Fitting a minibinder to a bacterial IPExxxVDY family protein

The site on this bacterial IPExxxVDY family protein posed a problem of mixed chemistry. Aromatic rings lay among acidic and basic side chains, so a partner had to cover nonpolar surface without stranding charges away from water. The starting binder had 87 residues, and each mutant was made from the current lead, the best design to that point. All structures and effects on binding described here were computed, and are best taken as plausible estimates rather than measurements.

Target sequence: MQWLDEDFADACDFELLGLSSHLPPHRLAWELNQHLEWRLEFFKVLEIQQRKGHSEHTVYRYEDASSHGSQTWYVIENKAPNGMVARFKGGAEMDYLVQAMDETGAAVEAIGRIRPMRGINYILQLDPLESGAIEHLALMDIIPEAED

Starting binder sequence: MIITLQLIARYRVDGEPVTDADSLTVEEDPAGTVDFDELFDQIDAVLDAKAAESSGPIDVRLELLTPTDNPELLEFVRFFRNPRYRR

In silico complex, binder last:
Amino acid sequence: MQWLDEDFADACDFELLGLSSHLPPHRLAWELNQHLEWRLEFFKVLEIQQRKGHSEHTVYRYEDASSHGSQTWYVIENKAPNGMVARFKGGAEMDYLVQAMDETGAAVEAIGRIRPMRGINYILQLDPLESGAIEHLALMDIIPEAED
Amino acid sequence: MIITLQLIARYRVDGEPVTDADSLTVEEDPAGTVDFDELFDQIDAVLDAKAAESSGPIDVRLELLTPTDNPELLEFVRFFRNPRYRR
Repeated sequence: MQWLDEDFADACDFELLGLSSHLPPHRLAWELNQHLEWRLEFFKVLEIQQRKGHSEHTVYRYEDASSHGSQTWYVIENKAPNGMVARFKGGAEMDYLVQAMDETGAAVEAIGRIRPMRGINYILQLDPLESGAIEHLALMDIIPEAED
Repeated sequence: MIITLQLIARYRVDGEPVTDADSLTVEEDPAGTVDFDELFDQIDAVLDAKAAESSGPIDVRLELLTPTDNPELLEFVRFFRNPRYRR
């Protein structure tokens, strides 16, 4: 039976990149904005129940509207003191995740533009199905509006 | 040209609300270029000091005190109106 795989595949209508950087979230988001001409803005703090309590992860969001449609991007602080949003097999620990909603190929194209940026150690495409975080990533748009 | 900004931070110390305002300065050269690394260094130093006292997140915004039409600085200030800082 493949219901779990098919359910996750239906929920994974997005592309995912892993990014290693020593920059703090606000500096990284600003550098991405300048290099890519994006308008990332603080979106929310993603709270995840972990074994040692809640972990809190900063999320930036950019909606790229175009004449043919929109592309939504999230830049997600992956690591926090109490845990991580996503862990990948093979022990890779990404400092950040970059999520591109919809499977348009935009994330793969962005790799070449992001990789040479100052402060980026490396960037690679990730398989969302291997993240262990599908429920959070698939529902990234859903937040309490009362964040202020 | 010297541009002065104010970093306004709201957070809690032992459950009590605190609002601080700290002045920041940056030089805009004649071509309109601003050293954002220096500006970030000042911001981070101020926020790290507050994070050592804070029992939670720090709400941050920037305000320009020196009038300017510099589009990158205006965008930078807008970028910082909603960040929630924690370290």

At the outset, the binder's first two helices lay against a target helix bearing His26, Arg27, Ala29 and Trp30, while its C-terminal segment reached the target's strands near Phe42 and Val45. Mutations below are always in the binder.

1. Pro83→Ile was predicted to stabilize the complex. In the binder's fourth strand, proline had only grazed target Tyr60, whereas isoleucine rested against the ring. A longer, branched hydrocarbon probably covered this surface better, and isoleucine also suits a strand. This mutant became the current lead.

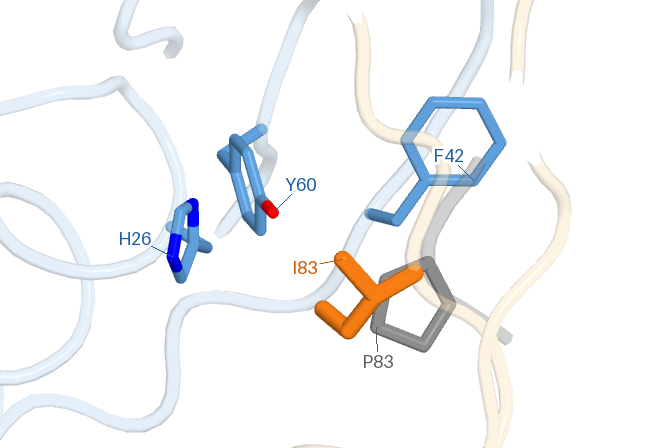
Pro83→Ile beside target His26, Phe42 and Tyr60, with the old side chain gray, the new one orange and target residues blue. The close-ups each come from a single predicted structure, whose polar contacts are dashed; the text counts only contacts that most of the models share.

2. Glu75→Tyr was expected to give a weaker binder. The glutamate, in the second helix, had touched target Trp30 and formed a salt bridge with Arg39. Tyrosine contacted Trp30, Arg39 and Glu41 and hydrogen-bonded to Asn33 and the Leu40 backbone, while binder Glu72 took over the salt bridge. Binder Arg84 lost target Phe42, although Asn82 gained it. The added contacts did not explain the decline, and the mutation was dropped.

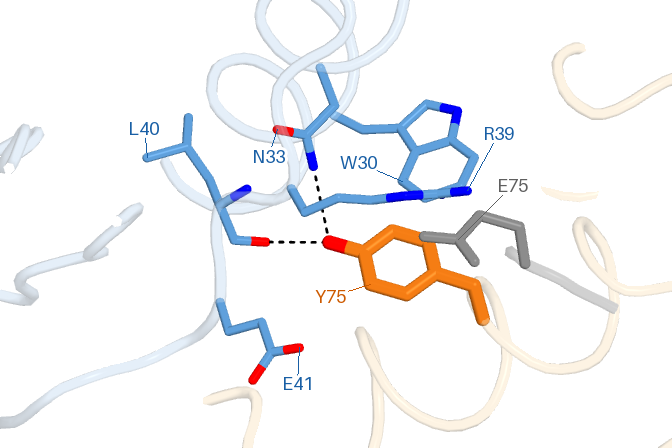
Glu75→Tyr with target Trp30, Asn33, Arg39, Leu40 and Glu41.

3. Together, Glu53→Lys, Phe80→Leu and Ile83→Pro were predicted to be harmful. Position 53, in the first helix, made no lasting contact either way. Leucine in the second helix lost the phenylalanine's contact with target His26, and restoring proline gave up Tyr60. Both losses plausibly mattered, and the lead was retained.

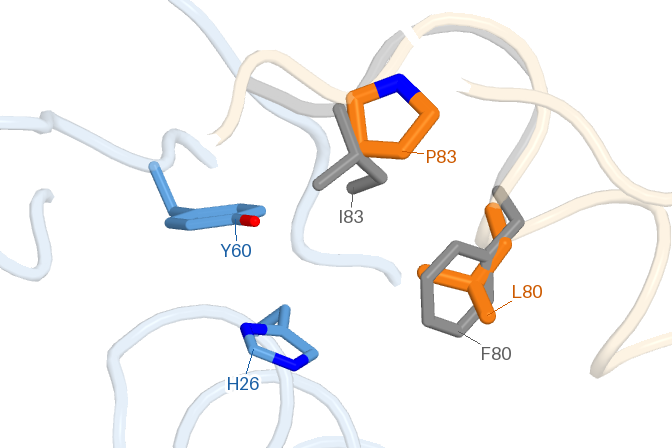
Ile83→Pro and Phe80→Leu near target His26 and Tyr60.

4. The mutant carrying Arg78→Lys, Phe79→Ser and Phe80→Tyr was expected to be a far weaker binder. It could not be placed reliably on the target. Within the second helix, Arg78 had paired with target Glu41, Phe80 had touched His26, and Phe79 had nestled among His26, Ala29, Trp30 and Tyr60. Replacing that last ring with a small alcohol was a likely cause, though not an isolated one.

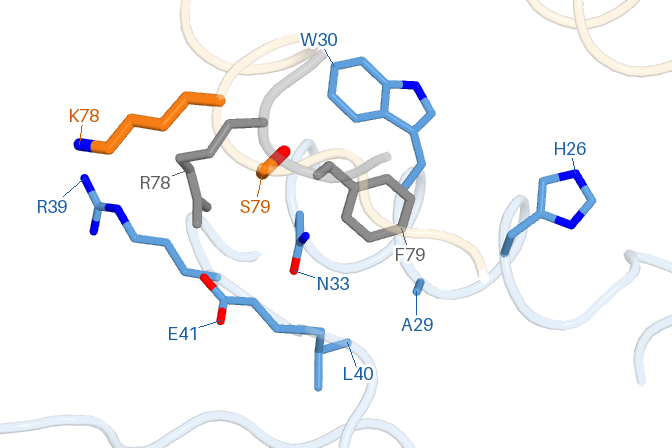
Phe79→Ser and Arg78→Lys with target His26, Ala29, Trp30, Arg39 and Glu41.

5. Phe36→Tyr with Phe40→Glu was predicted to destabilize the complex severely. No dependable binding arrangement emerged. Both rings had projected from the first helix onto target Trp30, and Phe40 had also met His26 and Arg27. A hydroxyl and a carboxylate may have been costly to bury there.

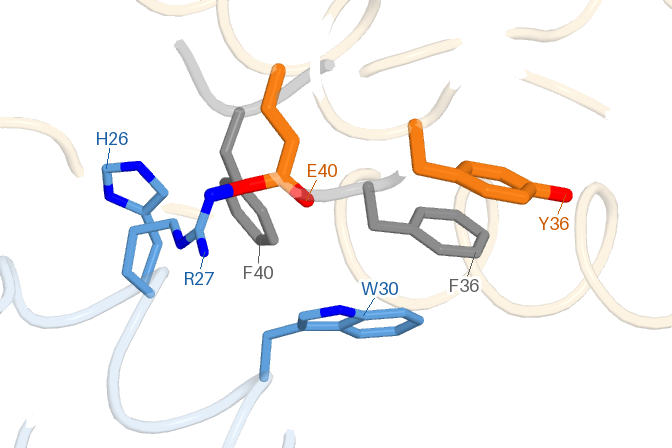
Phe40→Glu and Phe36→Tyr facing target His26, Arg27 and Trp30.

6. The combination of Asp44→Asn, Glu75→Asp and Phe79→Gln was predicted to be very harmful. In the first helix, neutral Asn44 kept the hydrogen bond to target His26 but not the salt bridge to Arg27, which binder Asp41 also lost. The shorter Asp75 reached neither Trp30 nor Arg39. Gln79 touched Trp30 and hydrogen-bonded to the His26 backbone, but left Ala29 and Tyr60. Ionic and nonpolar contacts thus disappeared together.

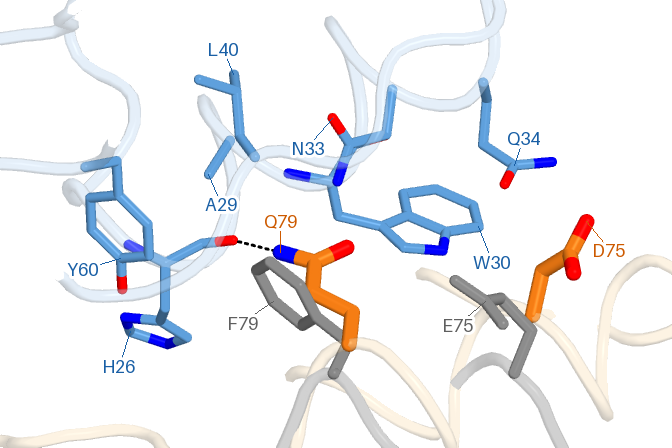
Phe79→Gln and Glu75→Asp with target His26, Ala29, Trp30 and Tyr60.

7. A much weaker binder was expected from Asp37→Thr, Pro57→Gln and Phe79→Met. The binder shifted on the target. Threonine in the first helix gave up the aspartate's salt bridges to target Arg27 and Arg118, while Gln57, in a loop, gained a hydrogen bond to Glu56. Methionine kept Ala29 and Trp30 but missed His26 and Tyr60, suggesting that a flexible chain filled this space less well than a ring.

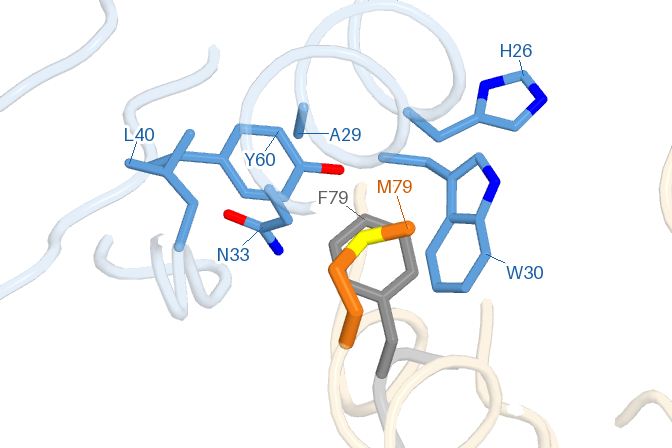
Phe79→Met among target His26, Ala29, Trp30 and Tyr60.

8. Phe76→Val and Asn82→Asp were jointly predicted to destabilize the complex. Valine in the second helix still touched target Trp30, but binder Phe36 no longer did. Loop residue 82 merely brushed target Phe42 in either form. The smaller valine may have loosened the cluster around Trp30, although the new charge could also have contributed.

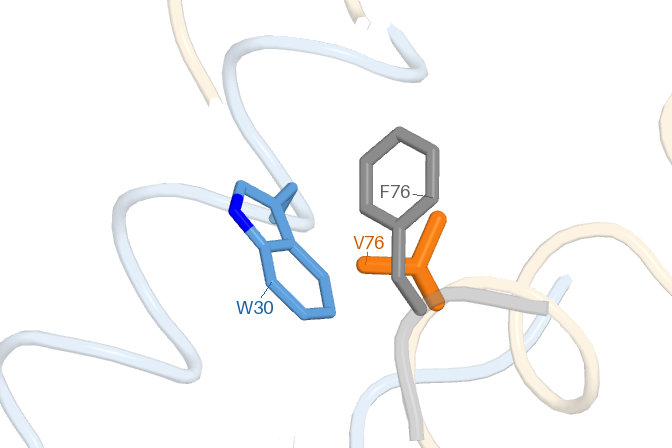
Phe76→Val against target Trp30.

9. Arg84→Phe was predicted to be harmless, with no clear gain. Both side chains lay across target Phe42 and Val45 from the fourth strand. Arginine's hydrocarbon stem apparently served about as well as a ring, and the lead stayed unchanged.

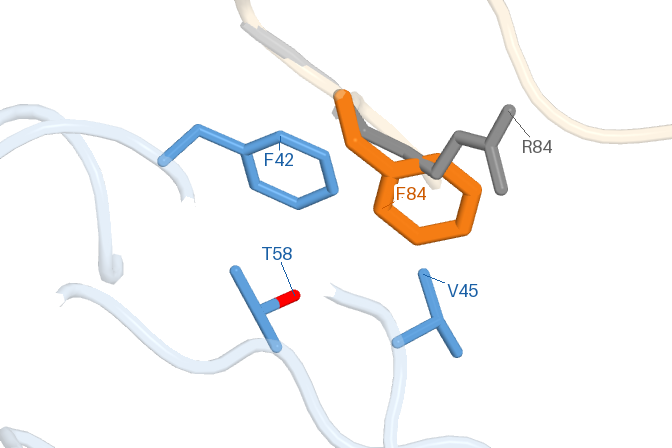
Arg84→Phe beside target Phe42, Val45 and Thr58.

10. Phe40→Tyr with Arg86→Met was expected to make a far weaker binder. Its position on the target was uncertain. The mutations added a hydroxyl to the ring that had met target His26, Arg27 and Trp30, and removed a charge in the terminal loop that had paired with Glu56. Either could have been responsible.

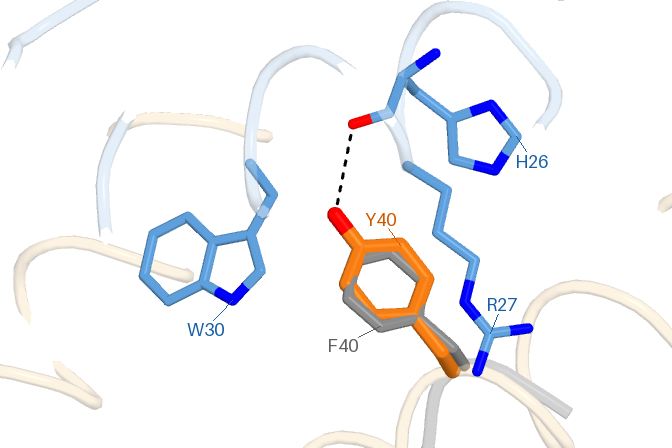
Phe40→Tyr near target His26, Arg27 and Trp30.

11. On its own, Phe79→Gln was predicted to destabilize the complex greatly. Glutamine retained target Trp30 and hydrogen-bonded to Asn33, but lost His26, Ala29 and Tyr60; binder Glu75 also slipped off Trp30. A hydrogen bond seemed poor compensation for the lost ring, and this mutation alone sufficed for a loss of the kind seen in mutant 6.

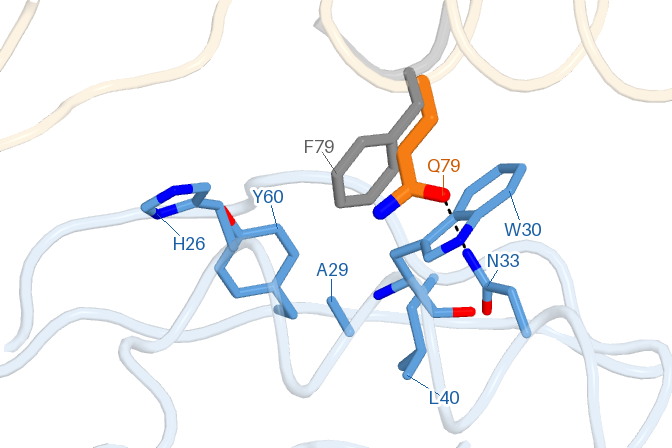
Phe79→Gln with target His26, Ala29, Trp30, Asn33 and Tyr60.

12. Lys50→Leu and Arg78→Glu were predicted to leave stability about the same. Position 50, in the first helix, stayed clear of the target. Arg78 had been attracted to target Glu41 but lay near the like-charged Arg39, and glutamate engaged neither. Attraction and repulsion may have roughly cancelled. Neither mutation was kept.

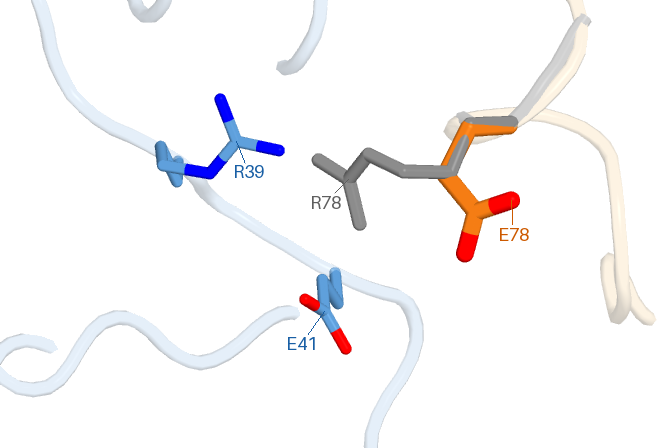
Arg78→Glu near target Arg39 and Glu41.

13. Asp41→Glu with Phe79→Trp was predicted to be strongly harmful. Lengthening the acid in the first helix broke its salt bridge with target Arg27. Tryptophan preserved the phenylalanine's partners and added a hydrogen bond to the Leu40 backbone, but binder Glu75 lost Trp30. Crowding by the larger ring or the missing ion pair could have accounted for the result.

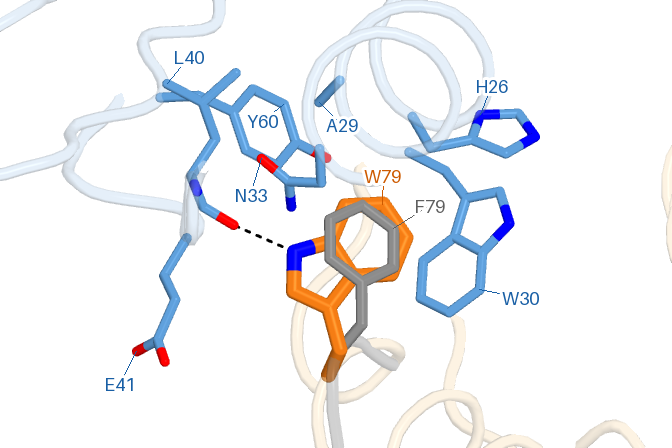
Phe79→Trp among target His26, Ala29, Trp30, Leu40 and Tyr60.

14. Phe40→Tyr, Arg84→Ala and Tyr85→Gln together were expected to yield a much weaker binder. No trustworthy complex was obtained. Besides altering the ring at position 40, the mutant trimmed the strand residues that had covered target Phe42 and Val45 (Arg84) and His26 (Tyr85). Their separate effects remained unresolved.

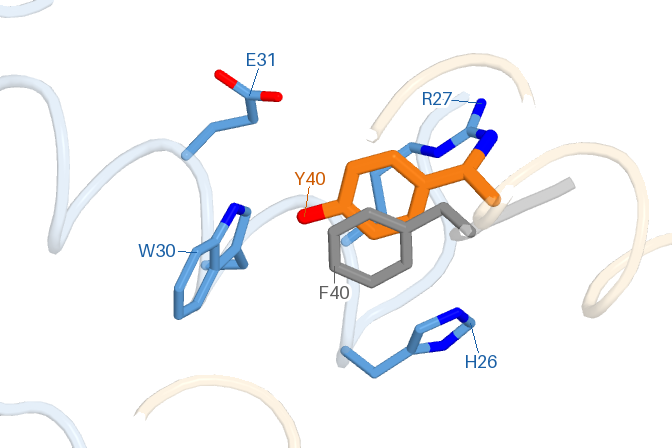
Phe40→Tyr with target His26, Arg27, Trp30 and Glu31.

15. The set Leu5→Gln, Pro57→Leu and Phe80→Met was predicted to be helpful. Position 5, in the first strand, did not engage the target. Leu57 reached from its loop to target Val45 and Thr58, and Met80 preserved the His26 contact. Binder Ile83 traded Tyr60 for His26, Asn82 settled against Phe42, and Asp37 lost its salt bridge to Arg27. No single mutation could be credited, and all three entered the current lead.

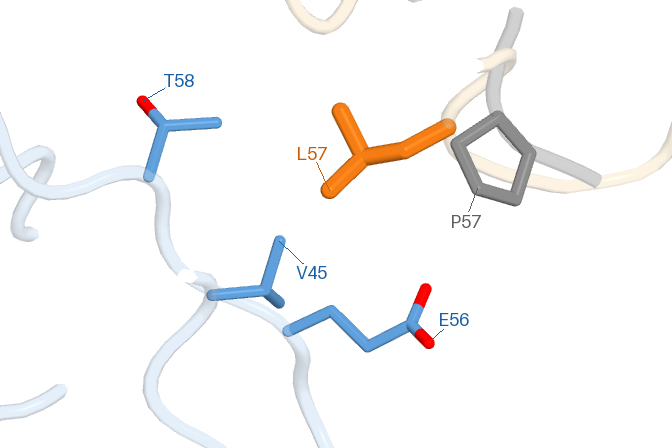
Pro57→Leu beside target Val45, Glu56 and Thr58.

16. Pro30→Glu with Phe79→Gln was predicted to destabilize the new lead's complex sharply. Binder position 30, in a loop, had no lasting contact before or after. Gln79 again exchanged target His26, Ala29 and Tyr60 for a hydrogen bond to Asn33. Binder Asp37 regained Arg27, but Asp41 lost it, and Asp44 lost its hydrogen bond to His26.

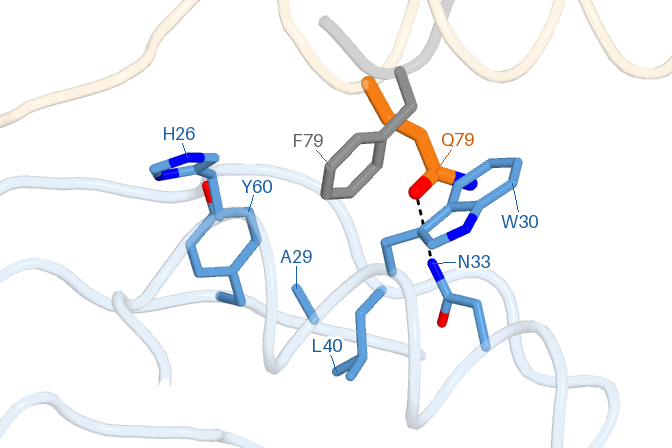
Phe79→Gln facing target His26, Ala29, Trp30, Asn33 and Tyr60.

17. Phe79→Gln alone was expected to make this lead a far weaker binder. Glutamine contacted only target Trp30 and Asn33. Binder Asp41 and Asp44 both let go of Arg27, despite new salt bridges from Asp37 to Arg27 and from Arg86 to Glu56. The phenyl ring therefore seemed to help position the neighboring helix as well.

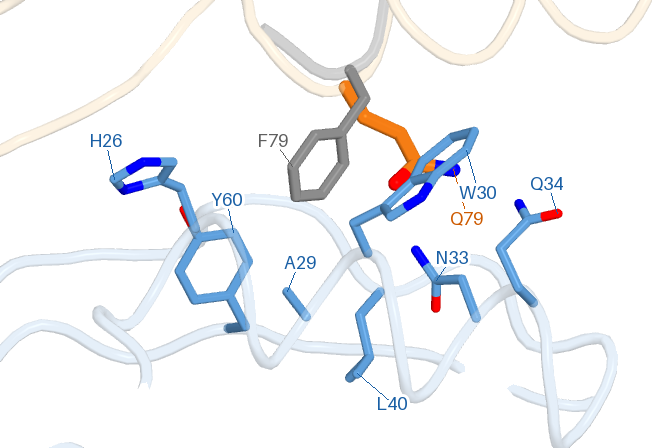
Phe79→Gln with target His26, Trp30, Asn33, Gln34 and Tyr60.

18. Glu38→Ala with Leu57→Pro was expected to produce a stronger binder. Position 38, in the first helix, made no lasting target contact in either form. The restored proline gave up target Val45 and Thr58 and only skimmed Glu56, while binder Arg84 gained a salt bridge to Glu56. That ion pair, or alanine's preference for helices, may have helped; the leucine's contacts were evidently dispensable. This mutant became the current lead.

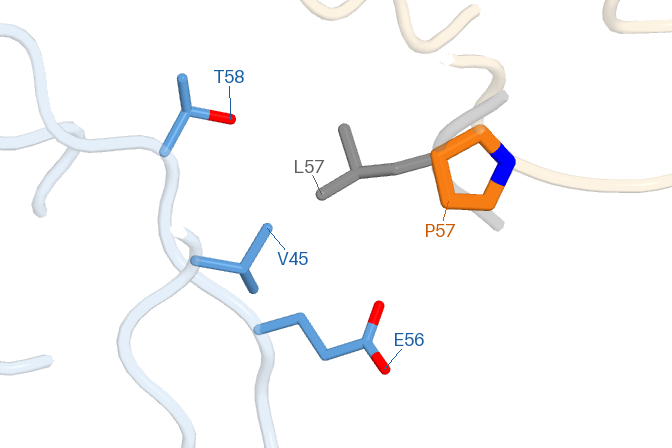
Leu57→Pro near target Val45, Glu56 and Thr58.

19. Phe40→Tyr by itself was predicted to be very harmful. Tyrosine kept target Arg27 and Trp30 but lost His26, and a salt bridge gained between binder Glu75 and target Arg39 did not compensate. The site probably could not accommodate the added hydroxyl, which may also explain mutants 10 and 14.

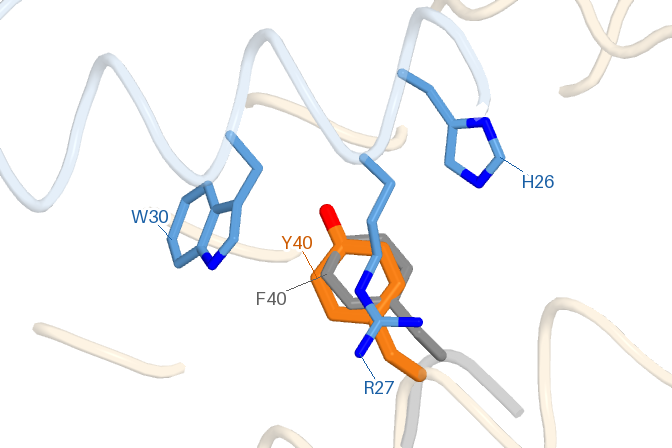
Phe40→Tyr against target His26, Arg27 and Trp30.

Mutant 18 was the best design overall. It carried Leu5→Gln, Glu38→Ala, Phe80→Met and Pro83→Ile, had a confidently modelled interface, and was expected to be a far stronger binder than the starting design.

Final binder sequence: MIITQQLIARYRVDGEPVTDADSLTVEEDPAGTVDFDALFDQIDAVLDAKAAESSGPIDVRLELLTPTDNPELLEFVRFMRNIRYRR

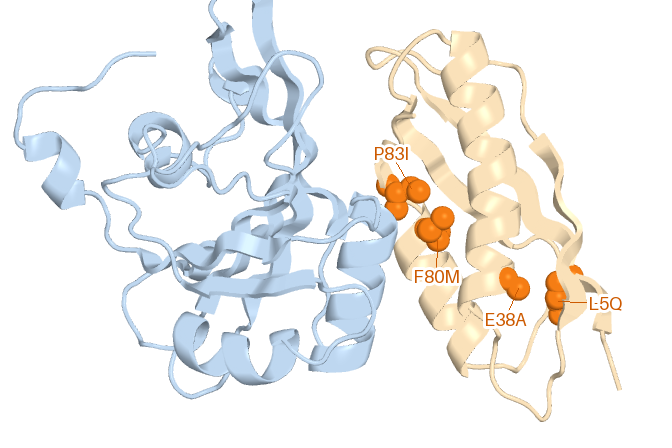
The whole final complex, with the target pale blue, the binder pale orange and side chains that differ from the start shown as orange spheres.

The predictions favored a nonpolar core around target His26, Ala29, Trp30 and Tyr60, built on phenylalanines at binder positions 40 and 79. Binder Phe36 and Phe76 added cover for Trp30, while Met80, Ile83 and Tyr85 surrounded His26. Along the edge, the favored designs kept binder Asp41 and Asp44 facing target Arg27 and Asp37 facing Arg118, although these acids were never changed singly. Position 84 accepted arginine or phenylalanine over target Phe42 and Val45, and position 78 appeared tolerant.

The clearest changes to avoid were glutamine at position 79 and tyrosine at position 40, followed by tyrosine at 75 and a return to proline at 83. Every other replacement at 40 or 79 also fared badly, though only in combination. In these models, a well-fitted phenyl ring was worth more than an extra hydrogen bond.